Designing a nanobody against a mycobacterial PASTA domain-containing protein

The target is a PASTA domain-containing protein from Mycobacteriaceae, possibly a single domain of it.

Target sequence: MVVPTSAPTRSWTMPDLTGRNLQAAQDAIQALTNDEVFFTSSTDLTGRGRNQVLDRNWQVCTSTPAPGATFTKDTAINFGVVRVDTERCP

Starting nanobody, numbered sequentially rather than by an antibody scheme: QVQLQESGGGLVQPGGSLRLSCAASGFTFESIFMSWVRQAPGEGREWVSFIDDNTGRTYYADSVKGRFTIARDNVKNTLYLLMDSLKSDDTAVYYCAKLGRLEGSKFRLYWGQGTQVTVSS

Structure prediction before any mutation:
């Protein structure tokens, strides 16, 4: 149980999530923002338009916003991804 | 279990300096960063600075760039915030926070209890 705090966080700084699997990256954003940013999107960087059905099978190559950038609950977060094991970040 | 303990806060005049410390203990399986977060009375929390646990790269909010320095001593497991050129709007409770996880668990944001910094003449 988390003890109630005063005002909620209004902004956060994007951590460097590159090199981690997509599930871990999504989990980190949820933990960082206390679920205020629950949904993120991802893009297959190979251009093949594949769906990221099982997130742990994809690795993060890029993030929007970039590491170090400020974001809010209204910021669209996107992870550019390729498959683990068989693909390298461009 | 992860525990974070801040110290070094106090009353300082504008233009002054302070060094905050955050002693960390406990085990994490995977770490993303350690950070300083501040909260002024009646306001939301503001991320001030963080240091990536893997690369050591540092990041700062625009409001503190050039005045604050984050540093980490991995031997002592201690995070520092060196604050220079302090202004009245730096007055806040400063929290140490760590983003990481224990084995078999999801990521969590671990918090200290905070240390008060007051900048007043």
């Amino acid at each position: 149980m988390v003890v109630p705090t005063s005002a909620p966080t209004r902004s956060w700084t994007m951590p460097d999530l590159t090199g981690r699997n997509l599930q871990a990256a999504q989990d980190a954003i949820q933990a960082l923002t206390n679920d205020e940013v629950f949904f993120t999107s991802s893009t297959d960087l190979t251009g093949r338009g594949r769906n990221q059905v099982l997130d742990r099978n994809w690795q993060v190559c890029t993030s929007t916003p970039a590491p170090g950038a400020t974001f809010t609950k209204d910021t669209a977060i996107n992870f550019g991804v390729v498959r683990v094991d068989t693909e390298r970040c461009p | 279990q992860v525990q974070l303990q801040e110290s070094g806060g106090g009353l300082v005049q504008p233009g002054g300096s302070l060094r905050l410390s955050c002693a960390a203990s406990g085990f994490t399986f995977e770490s993303i960063f350690m950070s300083w977060v501040r909260q002024a009375p009646g306001e939301g929390r503001e991320w001030v600075s963080f240091i990536d646990d893997n690369t050591g790269r540092t990041y700062y909010a625009d409001s503190v760039k050039g005045r604050f320095t984050i540093a980490r001593d991995n031997v002592k497991n201690t995070l520092y915030l060196l604050m220079d050129s302090l202004k009245s709007d730096d007055t806040a409770v400063y929290y140490c926070a760590k983003l990481g996880r224990l084995e078999g668990s999801k990521f969590r944001l671990y918090w200290g209890q905070g240390t008060q910094v007051t900048v007043s003449s």

All structures and binding effects described here are predicted by computation, and none has been measured in a laboratory.

Round 1 makes the substitution S31Q in the nanobody's CDR1, and predicted binding is essentially unchanged. Ser31 hydrogen-bonds through its backbone to target Arg20, and Gln31 does the same. A main-chain bond needs no particular side chain, which probably explains the tolerance. The starting design remains the running best.

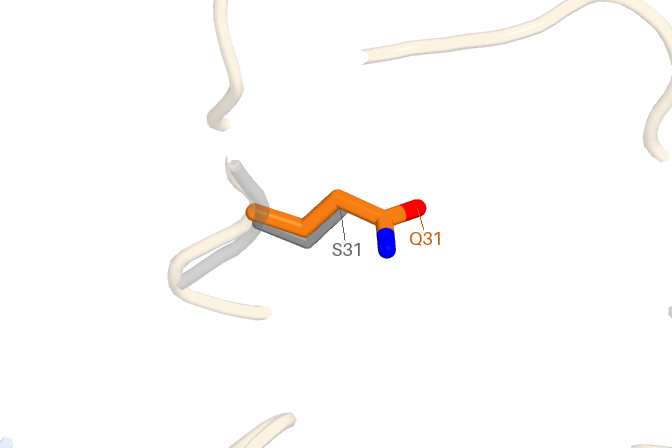
S31Q, with the old side chain in gray and the new one in orange; target residues, blue in the close-ups, are too distant to appear here. Here and below, any dashes link polar atoms that lie close in one sampled model; only those that persist from model to model count as bonds in the text.

Round 2 tries N54R+E103P, and computed binding goes down sharply. Asn54 in CDR2 only grazes target Arg20, and Glu103 in CDR3 has no lasting contact, yet the variant cannot be placed reliably on the target. An arginine near Arg20 could be repelled, and a proline could distort CDR3, but the effects cannot be separated here. Neither substitution is kept.

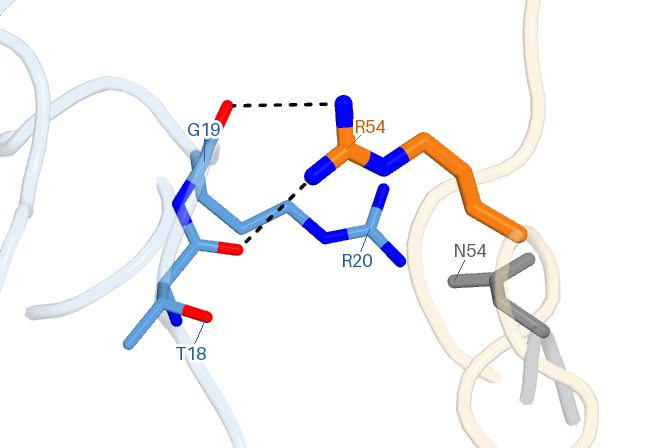
N54R beside target Thr18, Gly19 and Arg20.

In round 3, K106S leaves predicted binding about where it was. Neither lysine nor serine at this CDR3 position holds on to the target. Binder Leu99 picks up a contact with target Ala31, but it brings no evident benefit, and Lys106 stays.

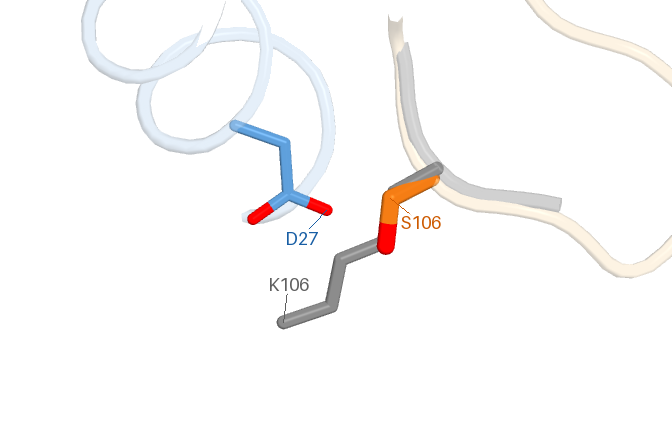
K106S with target Asp27 nearby.

Round 4 tests E30N, which is strongly disfavored by the calculation. Glu30 in CDR1 forms a salt bridge with target Arg20, whereas the asparagine variant has no dependable binding mode. Asparagine is shorter and neutral, so the likely cause is the loss of a negative charge within reach of the arginine. Glu30 is retained.

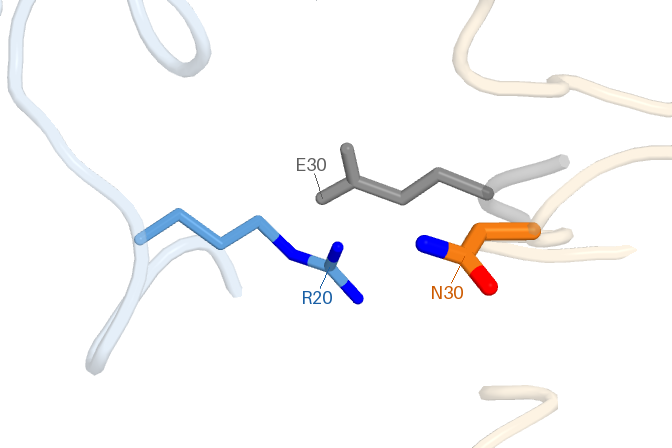
E30N next to target Arg20.

Round 5 introduces F50H in CDR2, and this design is predicted to bind better. Phe50 lies against target Thr13, Met14 and Pro15, while His50 rests against Thr13 alone, so the gain does not come from broader contact. A smaller ring that can form hydrogen bonds may be a better neighbor for the threonine hydroxyl. The F50H design becomes the running best.

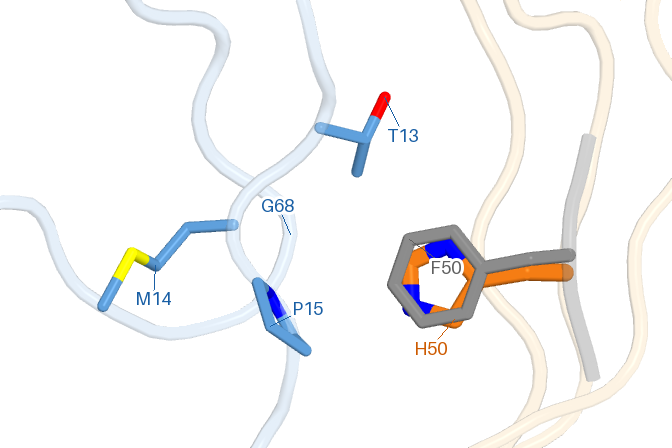
F50H with target Thr13, Met14, Pro15 and Gly68.

Round 6 adds R57K+G100V, and predicted binding is greatly reduced. Arg57 in CDR2 just brushes target Asp16, and Gly100 in CDR3 has no consistent partner. With both replaced, the model finds no convincing arrangement of the complex. Lysine keeps the charge but alters the reach, while valine restricts a backbone that glycine leaves flexible. Either could matter, and both are dropped.

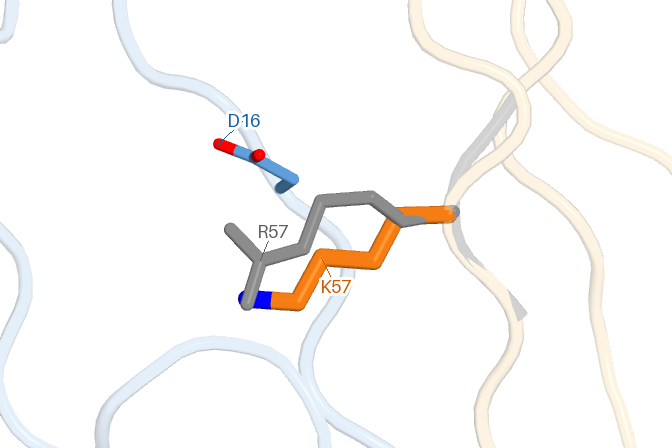
R57K near target Asp16.

In round 7, S31T+Y59S is far inferior by the score. The running best has the Ser31 backbone bond to target Arg20, and its Tyr59 ring sits on the target loop residue Pro67 and neighboring Gly68. The variant's position is uncertain. Losing the ring is a plausible cause, given that position 31 accepted glutamine, but a branched threonine could cause trouble of its own. Neither is carried forward.

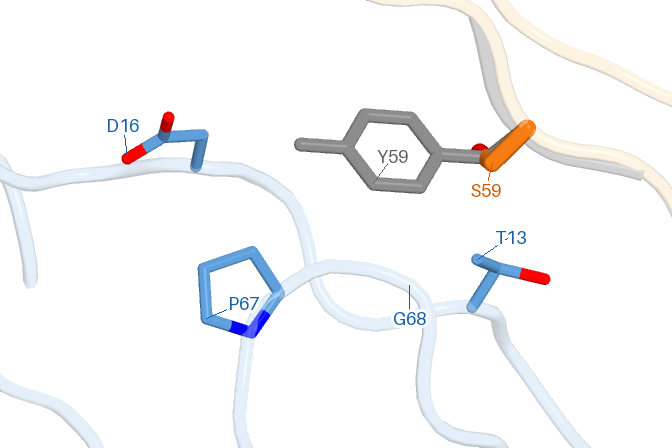
Y59S with target Thr13, Asp16, Pro67 and Gly68.

Round 8 makes E103S alone, and the design is predicted to bind much worse. Glu103 has no stable hold on the target, yet the serine variant has no well-defined complex, so the contacts do not explain the loss. Both variants that replace this glutamate fare badly, hinting at a role in CDR3 shape or overall charge. Glu103 stays.

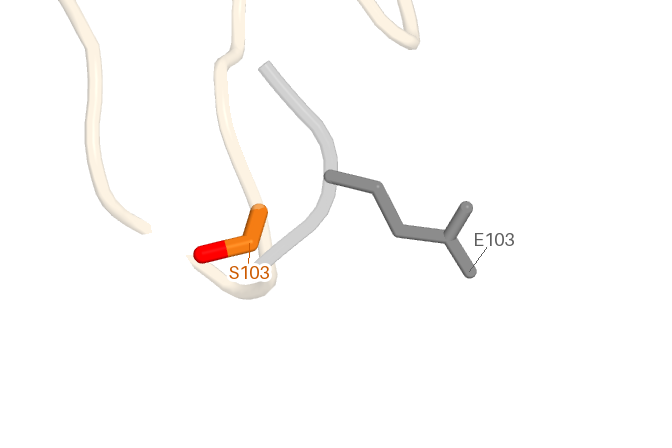
E103S, with no target residue close enough to show.

With R101E in round 9, computed binding goes down. Neither the arginine nor the glutamate engages the target consistently. The charge reversal may act indirectly through CDR3, but the contacts give no answer, and the substitution is discarded.

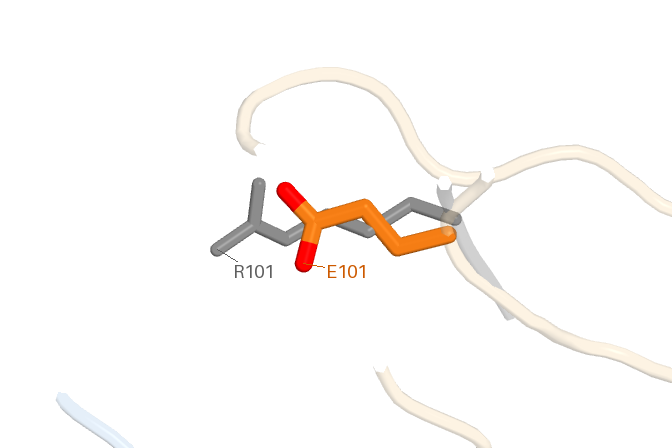
R101E, with no target residue in view.

Round 10 tries I32V in CDR1, and predicted binding is reduced by a wide margin. Binder Ile32 nestles against target Leu17 and Arg20, while the valine variant cannot be positioned with any certainty. Valine keeps the branching but is one carbon smaller, which suggests that this spot needs the full reach of isoleucine. The running best keeps Ile32.

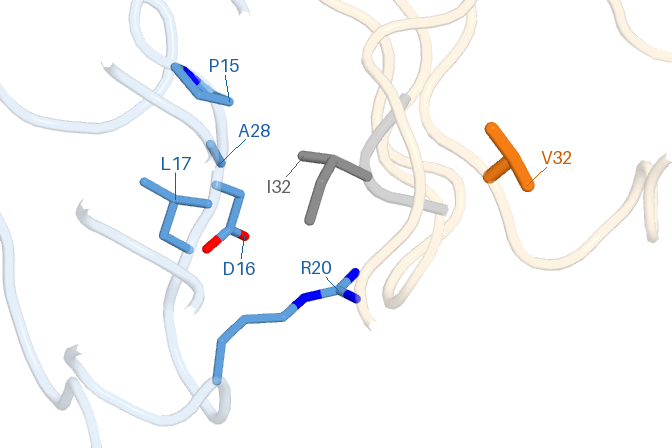
I32V among target Pro15, Asp16, Leu17, Arg20 and Ala28.

Round 11 tests F107R in CDR3, and the calculation heavily disfavors it. Phe107 covers Ala24, Asp27 and Ala28 on a target helix, and no trustworthy complex emerges with arginine. Although arginine could in principle pair with Asp27, the small alanines make a nonpolar patch that probably suits a broad ring better. The substitution is rejected.

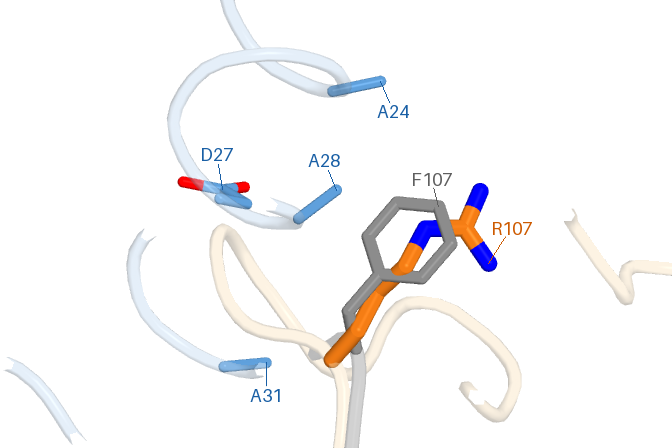
F107R facing target Ala24, Asp27, Ala28 and Ala31.

In round 12, I32L is predicted to bind far worse. Leucine still touches target Arg20 but loses Leu17. The nanobody also shifts, and its Ser31 backbone bond to Arg20 disappears. Leucine and isoleucine are the same size and branch at different carbons, so shape appears to matter here as well as bulk. Ile32 is kept.

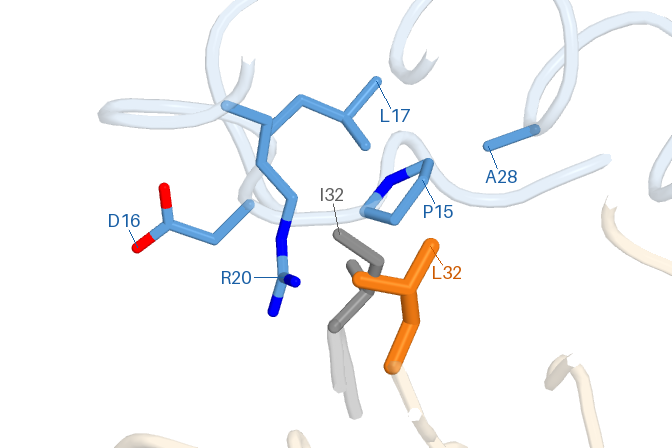
I32L with target Pro15, Asp16, Leu17, Arg20 and Ala28.

Round 13 makes L109Y, which is about level with the running best by the score. Both side chains at this CDR3 position lean on target Leu32, and binder Leu99 gains a contact with target Pro15. The site seems to accept either an aliphatic or an aromatic group. With no clear gain, Leu109 remains.

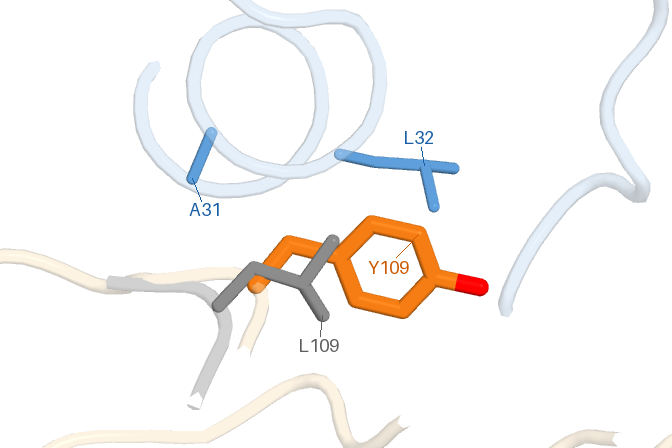
L109Y beside target Ala31 and Leu32.

Round 14 introduces F33M in CDR1, and predicted binding is improved. Phe33 touches target Pro15, while Met33 reaches both Pro15 and target Leu32. The nanobody settles into a different position and its framework gains contacts. Binder Glu43 forms a salt bridge with target Arg10, and binder Arg45 hydrogen-bonds to the backbone of target Ala7 and pairs main chain to main chain with target Pro8.

Flexible methionine may fit between the nonpolar side chains better than a rigid ring, allowing an orientation that engages the target's N-terminal loop. The running best now carries F33M+F50H.

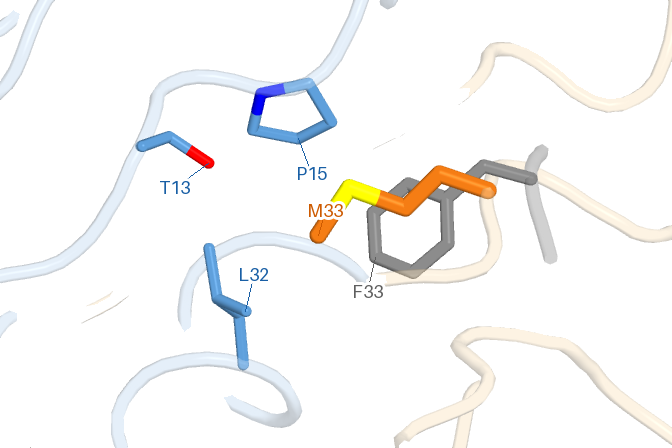
F33M with target Thr13, Pro15 and Leu32.

Round 15 tries I32V on this new background, and computed binding goes down steeply. Ile32 now touches target Pro15 as well as Leu17 and Arg20, and with valine the complex is again poorly defined. The added framework contacts apparently cannot make up for the shorter side chain, so isoleucine stays.

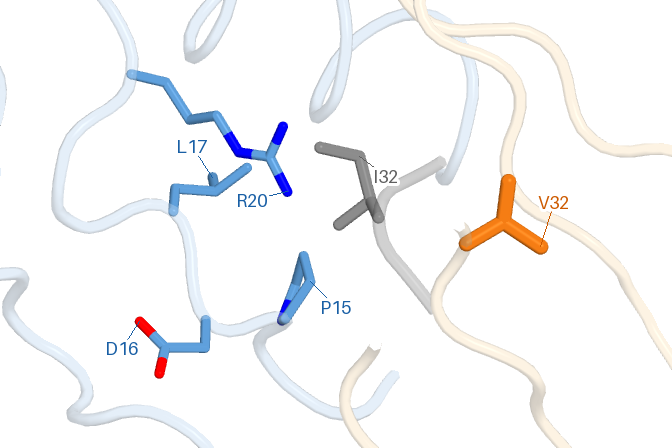
I32V near target Pro15, Asp16, Leu17 and Arg20.

Round 16 combines N54Q+F107W, and the pair is favored by the calculation. Gln54, like Asn54, only skims target Arg20. Phe107 lay against target Ala24, Asp27 and Ala28. Trp107 still covers Asp27 and Ala28, extends to Arg20 and hydrogen-bonds to the backbone of Ala24.

Tryptophan offers a larger surface and a ring NH donor that phenylalanine lacks. That makes it the likelier source of the gain, although neither substitution is tested alone. Both join the running best.

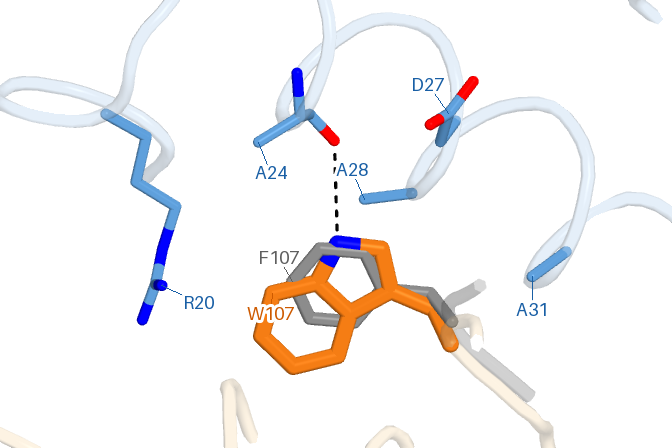
F107W with target Arg20, Ala24, Asp27, Ala28 and Ala31.

In round 17, M34S is inferior by the score. Neither residue at this CDR1 position contacts the target steadily, but other parts of the interface change. Binder Met33 gains a contact with target Thr13, while framework Trp47 loses both its packing and its main-chain hydrogen bond with target Ser11. Position 34 usually points into a nanobody's core, so a small polar residue may weaken the support beneath the binding face. Met34 is retained.

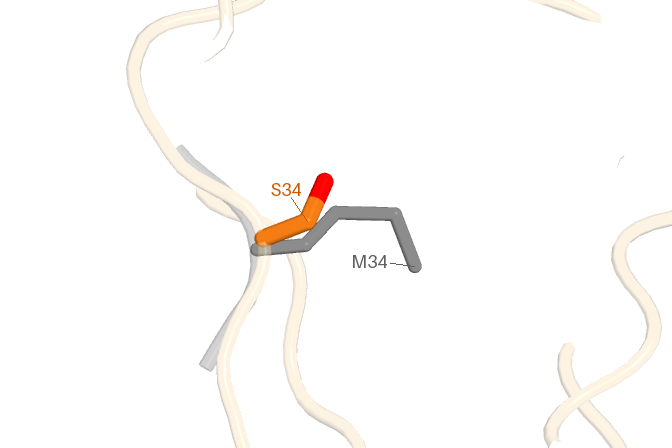
M34S, with no target residue near enough to draw.

Round 18 tests W107Y, and predicted binding is much reduced. Tyrosine lies on target Ala24, Asp27 and Ala28, as phenylalanine did, without tryptophan's Arg20 contact or its bond to the Ala24 backbone. Binder Arg45 and Trp47 also lose their main-chain bonds to target Ser11. A hydroxyl at the tip of a smaller ring seems unable to stand in for the indole, and the effect appears to spread across the interface. Trp107 stays.

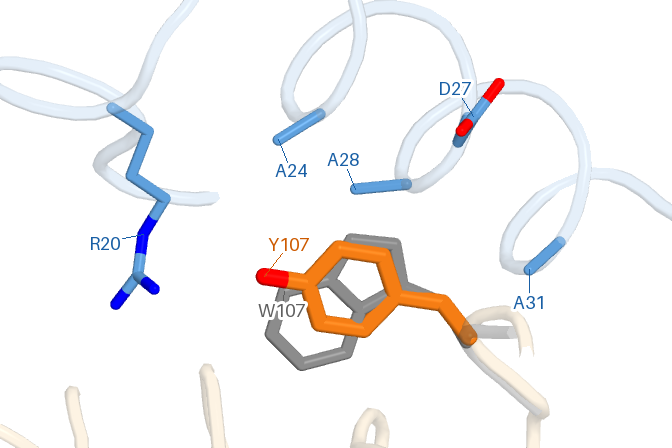
W107Y facing target Arg20, Ala24, Asp27, Ala28 and Ala31.

Round 19 applies I32V to the running best, and the design is predicted to bind far worse. Ile32 rests on target Leu17 and Arg20, and once more the valine variant has no reliable placement. The same result on three backgrounds suggests a local need for isoleucine that gains elsewhere do not relieve. The substitution is not kept.

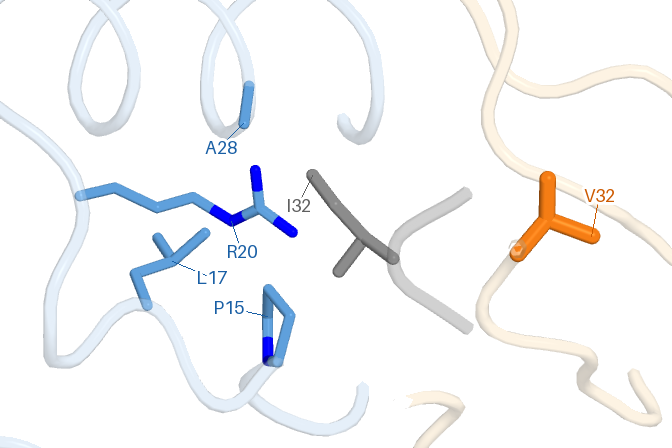
I32V with target Pro15, Leu17, Arg20 and Ala28.

The best design overall is the one from round 16, carrying F33M+F50H+N54Q+F107W. It is predicted to bind far better than the starting nanobody, and its interface is modelled with confidence.

Its sequence is: QVQLQESGGGLVQPGGSLRLSCAASGFTFESIMMSWVRQAPGEGREWVSHIDDQTGRTYYADSVKGRFTIARDNVKNTLYLLMDSLKSDDTAVYYCAKLGRLEGSKWRLYWGQGTQVTVSS

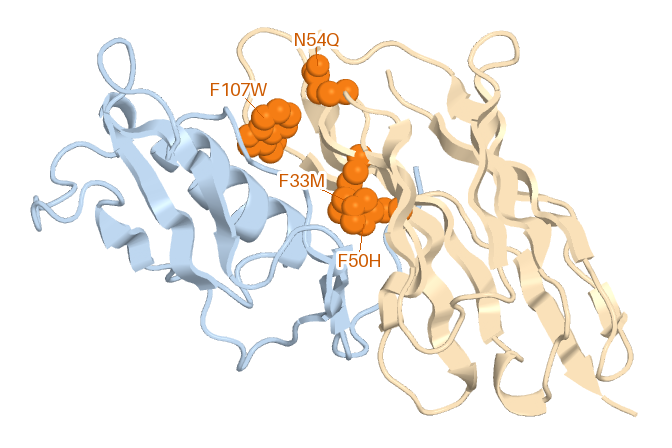
The whole final complex, with the target in pale blue, the nanobody in pale orange and the side chains that differ from the start as orange spheres.

Against this target, the predictions favor a binder that surrounds target Arg20 and covers the neighboring helix. That calls for a negatively charged Glu30 for the salt bridge, the particular shape of Ile32 against target Leu17 and Arg20, and Trp107 to span the helix while bonding to its backbone. They also favor flexible Met33 between target Pro15 and Leu32, and polar His50, which hydrogen-bonds to target Thr13 in the best design. Phenylalanine is less favored at both positions.

The framework carries part of the modelled interface too. Binder Glu43 pairs with target Arg10, Arg45 and Trp47 make main-chain bonds along the target from Pro8 to Ser11, and Trp47 also lies against target Trp12 and Leu32. Binder Tyr59 is probably worth keeping over target Pro67 and Gly68. There is some freedom at binder positions 31, 106 and 109, which accept glutamine, serine and tyrosine respectively. Binder Asp52 remains close to the like-charged target Asp16, and replacing it is untested.

The predictions argue against swapping Glu30 for a neutral amide, trading Ile32 for valine or leucine, or placing arginine or tyrosine at 107. They also favor leaving binder Met34, Arg101 and Glu103 alone, since substitutions there reduce computed binding even though these residues have no steady contact with the target.